# Designing a minibinder against a bacterial cupin domain-containing protein

The target is a cupin domain-containing protein from bacteria.

Target sequence: MQDSFIKLTDFDKSAIYLTDYSGFSEWERHPAGDELVHVIEGETTLVLLNDGIESKNKLLSGEFLVVPQGVWHRFESPKGLKVLTITPPPTEHSIIKPG

Starting binder sequence: NGRELTPEDAEEFSEILSAEAAEAWDNGDEERTDAFLILLAALRYHERKGSLPPRLAEEFDEAVRFLRENGIPFDELEEYLN

Predicted structure:
């Protein structure tokens, strides 16, 4: 179950989070700024959505990617993921693929 | 009428769909993965809102058809979300 984003600290206009996750997430976006997604352990395919077109980005342990401001994204992590993010609030959510 | 899944049945479908999506994902089968994820999204939405919006219902129907053509029927879930 996806249940714990642990805020580690504030960082400028964002916050640094650490979480463990397994599964296929719903869609999210951060309208206020860019987000850093840094895989600490495990793996994910980070799916970004630009004008209805999905871009699937596989991230292995130690790798990172910047999700641009306002870009919808979701995690495909059935094998498990420990991820550190630097995320500007607020976060918008969607069950349905946006667009 | 009266085709309601119990919370236990909905959780079981969620686990099945997640496992099927994970297997397809591990095999690199993007079309099958996406079909299972559409079914999972439809289930999640229906559990929270009580119905499916037209766009999601259309995507659900297409995903079910794709899976059936590939030998993976979801007759019970179709009846639930009908």
């Amino acid at each position: 179950m996806q249940d714990s984003f642990i805020k580690l600290t504030d960082f400028d206009k964002s916050a640094i989070y650490l979480t463990d996750y397994s599964g296929f997430s719903e869609w999210e976006r951060h309208p206020a700024g860019d987000e850093l997604v840094h895989v600490i352990e495990g793996e994910t395919t980070l799916v970004l959505l630009n004008d209805g077109i999905e871009s699937k980005n596989k991230l292995l342990s130690g790798e990172f990617l910047v999700v641009p401001q306002g870009v919808w994204h979701r995690f495909e992590s059935p094998k498990g993921l420990k991820v550190l993010t630097i995320t500007p609030p607020p976060t918008e959510h969607s069950i349905i693929k946006p667009g | 009428n009266g085709r309601e899944l119990t919370p236990e049945d909905a959780e079981e479908f969620s686990e099945i769909l997640s496992a099927e999506a994970a297997e397809a994902w591990d095999n690199g089968d993007e079309e099958r993965t996406d079909a299972f994820l559409i079914l999972l999204a439809a289930l999640r939405y229906h559990e929270r809102k009580g119905s499916l919006p037209p766009r999601l219902a259309e995507e659900f129907d297409e995903a079910v058809r794709f899976l059936r053509e590939n030998g993976i029927p979801f007759d019970e879930l179709e009846e639930y979300l009908n």

All structures and binding changes described here are computational predictions, not experimental observations.

## 1. A22L

Predicted binding is weaker with the binder mutation A22L. In helix 1, Ala22 rests against target Phe24 and Pro78. Leucine keeps Pro78 but trades Phe24 for Lys79, and the binder's nearby Trp25 gains target Lys79 while losing its packing against Glu76. The larger side chain seems to disturb a close fit.

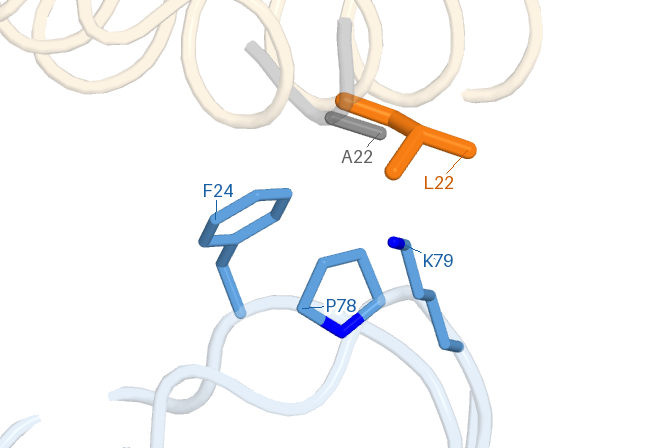
A22L near target Phe24, Pro78 and Lys79, with the old side chain gray, the new one orange and target residues blue. Each close-up shows one of several predicted models, with close polar atoms joined by dashes; some don't hold up in repeat predictions, and the text doesn't count them.

## 2. A21I

A21I is strongly disfavored by the calculation. The methyl group of binder Ala21, in helix 1, lies against target Phe24. With isoleucine, the binder cannot be placed reliably, perhaps because there is no room for a branched side chain.

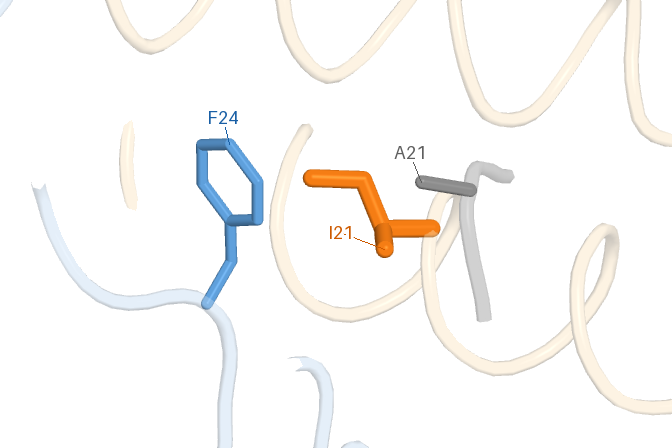
A21I beside target Phe24.

## 3. W25S/D26G/Y45R

W25S/D26G/Y45R is predicted to impair binding. Binder Trp25 covers target Phe24, Glu76 and Pro78 and hydrogen-bonds to Glu76. Serine offers only hydrogen bonds, to Lys56 and Glu76. Gly26 gives up the salt bridge to target Lys79, and Arg45, in helix 2, loses tyrosine's contacts with target Ile95 and Ile96.

The binder shifts, and its Glu30 pairs with target Lys97 but also approaches the like-charged Glu54. The new polar contacts apparently cannot make up for the losses, though no single mutation can be blamed.

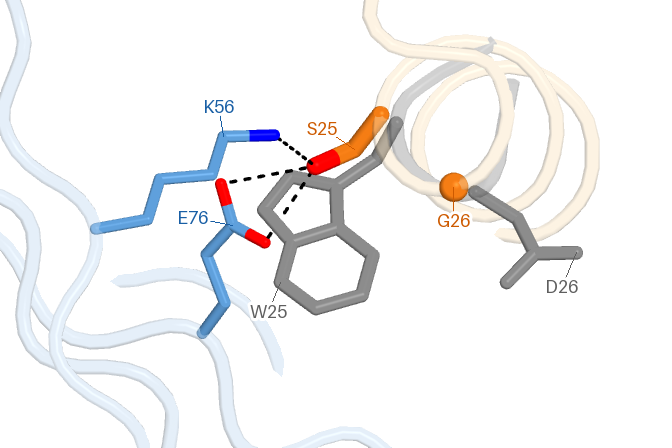
W25S and D26G near target Lys56 and Glu76, with the old binder laid onto the new pose.

## 4. W25R/L37E/A41V

W25R/L37E/A41V is predicted to destabilize the complex greatly, and no dependable binding geometry emerges. Binder Trp25 and Leu37 both contact target Phe24, while Ala41 only grazes target Ile95. Putting two charges beside an aromatic ring is a plausible cause, but the three effects cannot be separated.

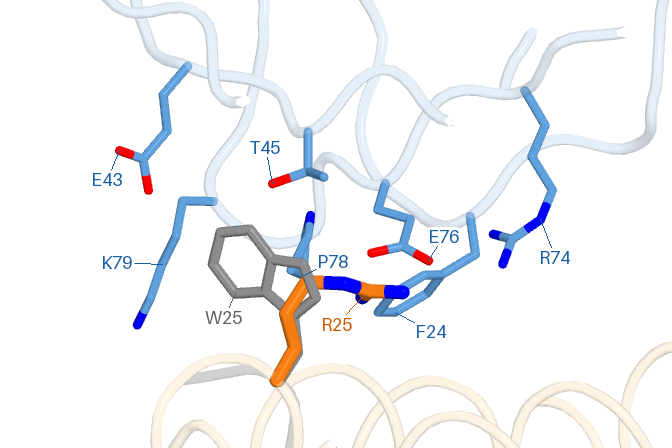
W25R near target Phe24, Glu76 and Pro78, with the variant laid onto the earlier pose.

## 5. F13W/R32L/P73D

With F13W/R32L/P73D, predicted binding is stronger, and this variant becomes the running best. The positions lie in helix 1, helix 2 and a loop, respectively, and none makes lasting contact with the target before or after mutation. Binder Trp25 does gain a contact with target Lys79, but the contacts do not explain how these mutations help or which one matters.

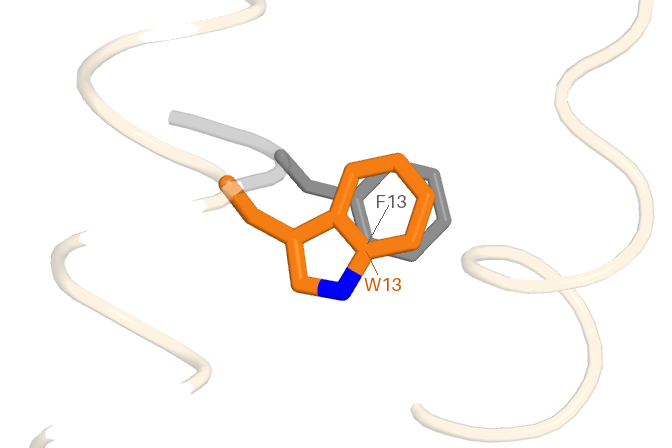
F13W, with no target residue close enough to be drawn.

## 6. A22W/E30Y/R55L

The calculation strongly disfavors A22W/E30Y/R55L and leaves the binder's placement uncertain. In the running best, binder Ala22 meets target Pro78, Glu30 brushes target Lys56, and Arg55 in helix 3 hydrogen-bonds to the backbone of target Lys97. Tryptophan may crowd position 22, and a leucine side chain cannot make that hydrogen bond. Neither explanation is tested alone.

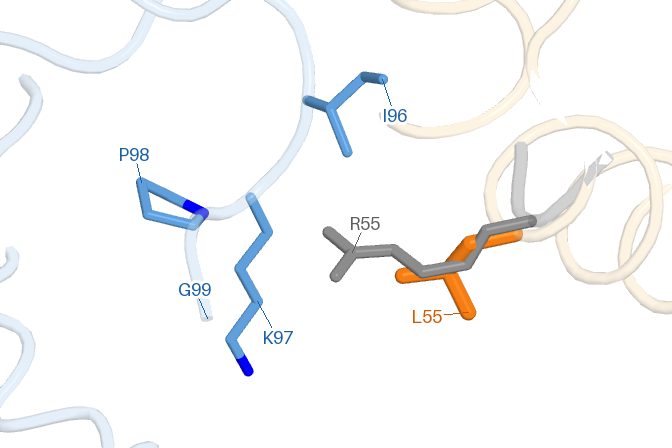
R55L near target Ile96, Lys97, Pro98 and Gly99, with the variant laid onto the earlier pose.

## 7. A22R

Predicted binding is much weaker with A22R. Arginine still touches target Pro78, but binder Trp25 no longer lies against target Glu76, and the salt bridge from binder Asp26 to target Lys79 disappears. As with leucine, extra bulk seems to unsettle the neighbors, and a positive charge near Lys79 may add to the cost.

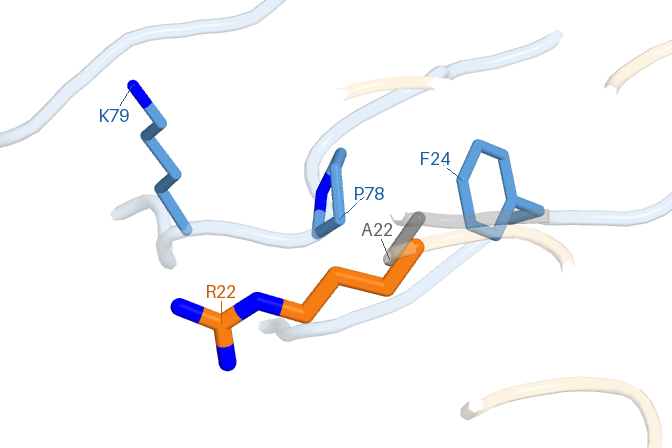
A22R beside target Phe24, Pro78 and Lys79.

## 8. E30Y/L37M/R55E

E30Y/L37M/R55E is predicted to impair binding severely, with no trustworthy model of the complex. Tyrosine replaces a glutamate at the edge of target Lys56, and flexible methionine replaces the leucine against target Phe24. Glutamate cannot donate Arg55's hydrogen bond to the target Lys97 backbone. Variant 6 also carries E30Y and removes Arg55, so both changes are suspect, but neither is isolated.

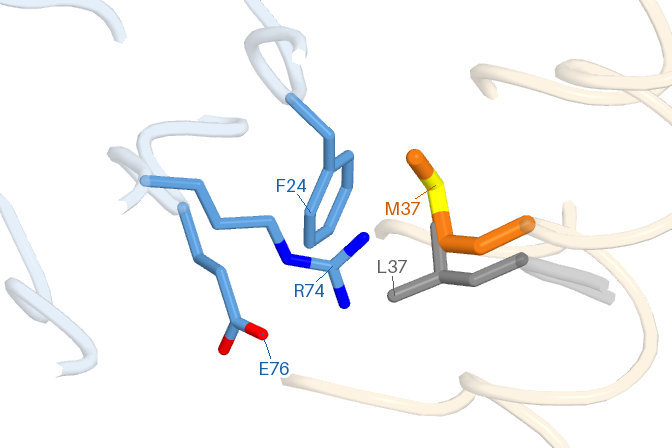
L37M near target Phe24, Arg74 and Glu76.

## 9. R44W

R44W is predicted to be highly destabilizing to the complex. From helix 2, binder Arg44 hydrogen-bonds to the backbone of target Phe24 and lies along target Glu26. Tryptophan yields no reliable docked structure, probably because a rigid ring cannot reproduce arginine's long, flexible reach.

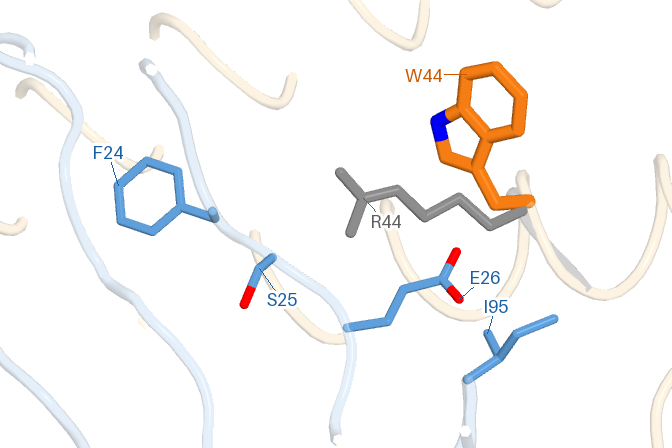
R44W near target Phe24, Ser25, Glu26 and Ile95, with the variant laid onto the earlier pose.

## 10. R44Q

R44Q also makes predicted binding much weaker. Glutamine touches target Ile95 but loses both the Phe24 backbone hydrogen bond and the Glu26 contact, while binder Ala22 parts from target Pro78. Polarity alone appears insufficient: the site seems to need arginine's length, its charge or both.

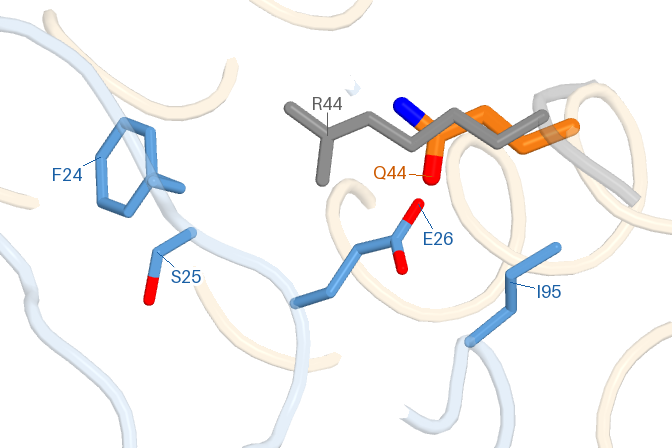
R44Q among target Phe24, Ser25, Glu26 and Ile95.

## 11. A21I

A21I, now made in the running best from variant 5, is again strongly disfavored by the calculation. Once more the binder has no well-defined position, supporting the inference that the space against target Phe24 suits alanine and is too tight for isoleucine.

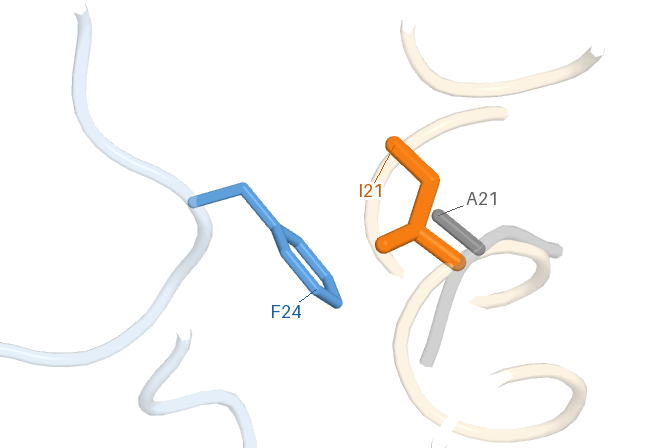
A21I beside target Phe24, with the variant laid onto the earlier pose.

## 12. A41R

A large loss in predicted binding follows A41R. Binder Ala41, in helix 2, makes only glancing contact with target Ile95, yet arginine leaves the complex without a credible arrangement. A lightly touching residue may still have little room around it, especially for a long, charged side chain.

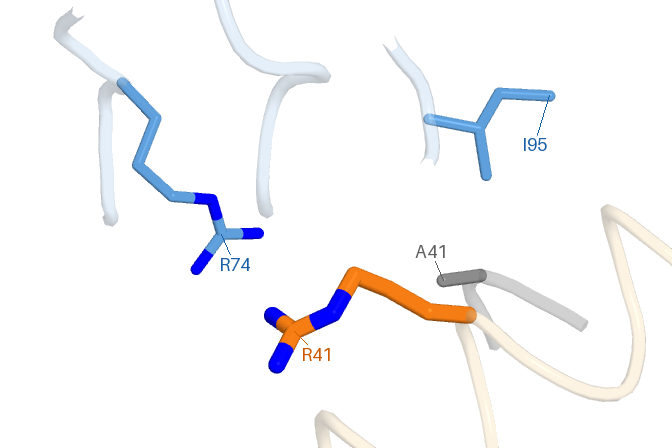
A41R near target Arg74 and Ile95.

## 13. Y45E

Y45E is predicted to destabilize the complex substantially. Binder Tyr45 spans target Ile95 and Ile96, whereas glutamate reaches only Ile95. Binder Arg44 also loses contact with target Glu26. Together with the contacts lost by arginine in variant 3, this suggests that the two isoleucines prefer a broad ring to a charged group.

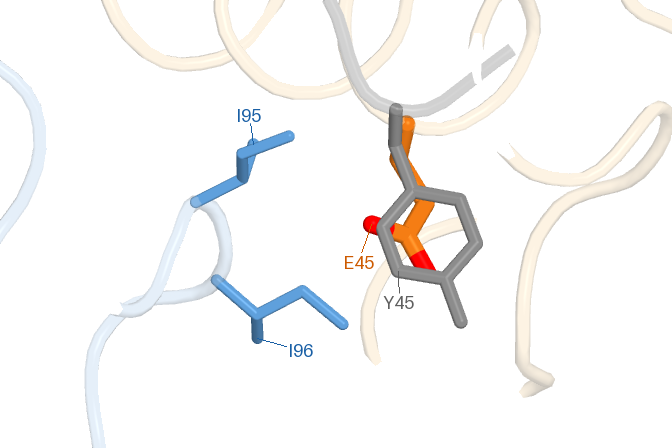
Y45E beside target Ile95 and Ile96.

## 14. S18N

S18N is predicted to improve binding and joins the running best. Binder Ser18, in helix 1, just reaches target Phe24, and asparagine lightly touches both Gly23 and Phe24. The longer side chain may fit this edge of the interface better, although such faint contacts offer only a tentative explanation.

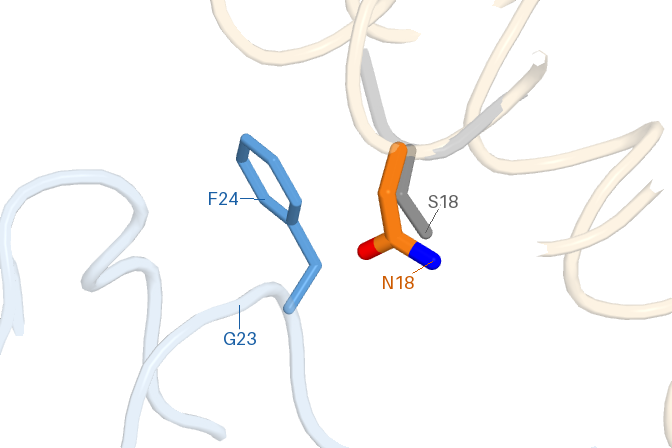
S18N beside target Gly23 and Phe24.

## 15. R48I

R48I is disfavored by the calculation. Binder Arg48, in helix 2, forms a salt bridge with target Glu26 and rests against target Ile95. Isoleucine loses the bridge and hardly reaches Ile95, and binder Arg44 also loses Glu26. An added contact between binder Asp26 and target Lys79 apparently does not compensate. Arginine seems useful for both its charged tip and its nonpolar stem.

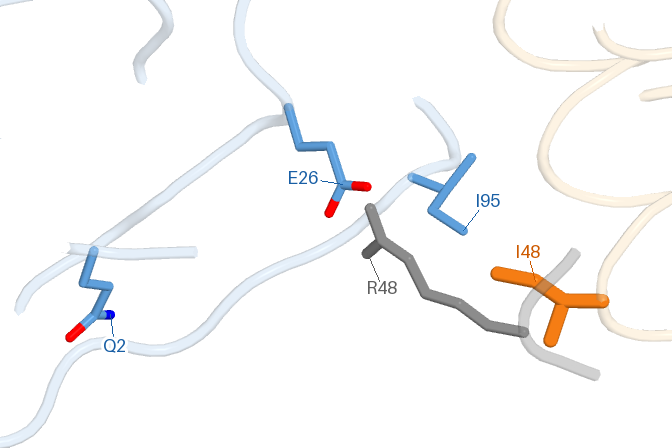
R48I near target Gln2, Glu26 and Ile95.

## 16. A22L

In the current running best, A22L makes predicted binding much weaker. Leucine retains the contact with target Pro78, but binder Trp25 again loses its packing against target Glu76. The same loss accompanies variants 1 and 7, suggesting that a small residue at position 22 lets the tryptophan settle into place.

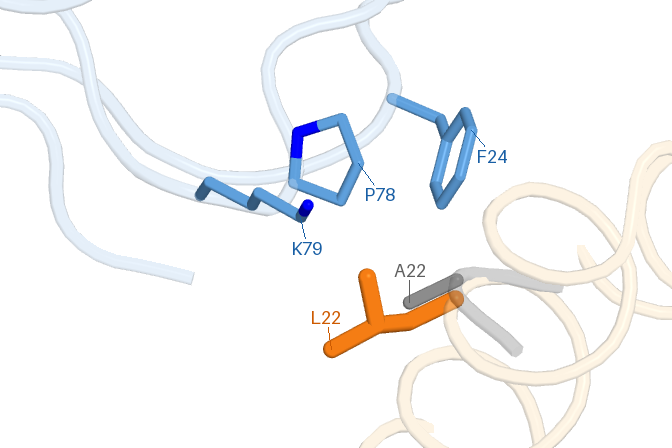
A22L near target Phe24, Pro78 and Lys79.

## 17. L37I

Predicted binding is much stronger with L37I, which is carried into the running best. Binder Leu37, in helix 2, contacts target Phe24, and isoleucine extends this to Arg74 and Glu76. Binder Trp25 gains a hydrogen bond to target Thr45 and a contact with Lys58, although binder Arg44 loses target Glu26. Leucine and isoleucine are isomers, so the benefit probably comes from shape, with the branch nearer the backbone fitting this surface better.

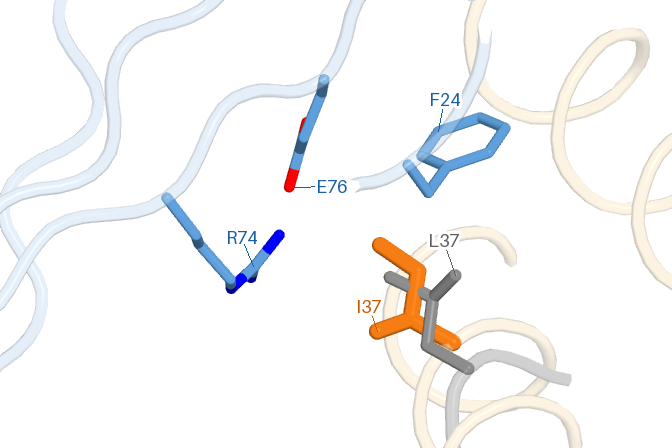
L37I against target Phe24, Arg74 and Glu76.

## 18. D34E

D34E is predicted to impair binding and is not kept. Binder Asp34, in helix 2, forms salt bridges with target Lys56 and Arg74, close to the like-charged Glu54 and Glu76. Glutamate moves away from Glu76 but keeps only the Arg74 bridge. Binder Arg44 gains target Ile95, while Trp25 loses target Thr45 and Lys58, and Ile37 loses target Glu76. One extra methylene seems to misplace the charge and disturb nearby packing.

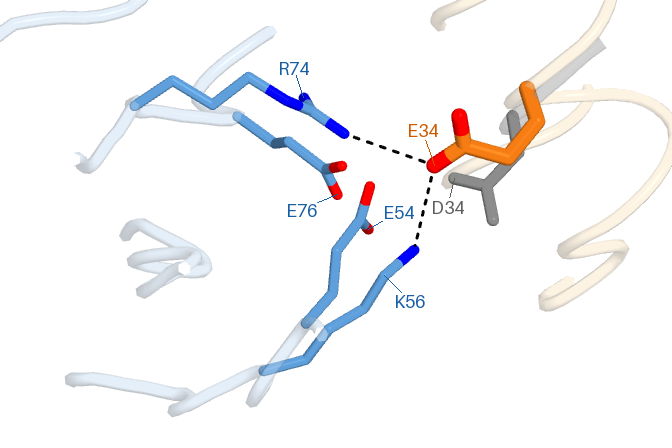
D34E among target Glu54, Lys56, Arg74 and Glu76.

## The final design and what the target favors

The best design overall is variant 17, which carries F13W/S18N/R32L/L37I/P73D. Its predicted binding is much stronger than that of the starting design, and its interface is modelled with confidence.

Final binder sequence: NGRELTPEDAEEWSEILNAEAAEAWDNGDEELTDAFIILLAALRYHERKGSLPPRLAEEFDEAVRFLRENGIDFDELEEYLN

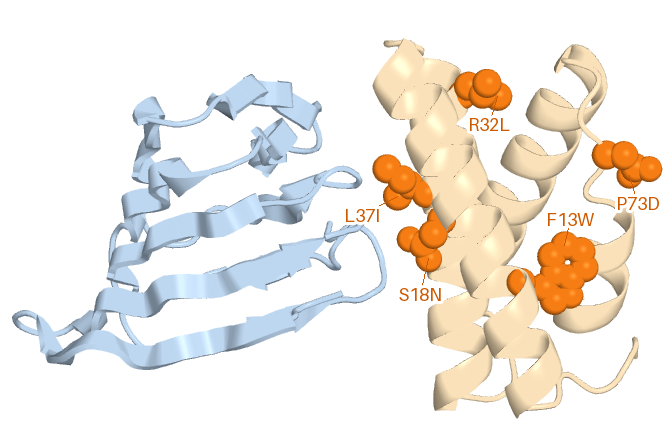
The whole final complex, with the target pale blue, the binder pale orange and side chains that differ from the start shown as orange spheres.

The predictions favor a close nonpolar fit around target Phe24 and Pro78, supplied by binder Ala21, Ala22, Trp25 and Ile37. Positions 21 and 22 do best when small, and position 37 prefers isoleucine to leucine. The large ring of Trp25 makes extensive contacts and hydrogen-bonds to target Thr45 and Glu76, though it is never mutated alone. Asparagine is favored over serine at nearby position 18. At target Ile95 and Ile96, the calculation prefers aromatic Tyr45, with a small Ala41 alongside.

Around these patches, the predictions favor polar side chains of the right length. Binder Asp34 pairs with target Lys56 and Arg74, Arg48 pairs with target Glu26, and Arg44 reaches the target Phe24 backbone. Binder Asp26 pairs with target Lys79, and Arg55 hydrogen-bonds to the backbone of target Lys97 and Gly99, although the evidence for these two comes only from combined mutations.

The changes to avoid, according to the predictions, are added bulk at binder positions 21 and 22, charge at 41 or 45, loss of arginine at 44 or 48, and a longer acid at 34.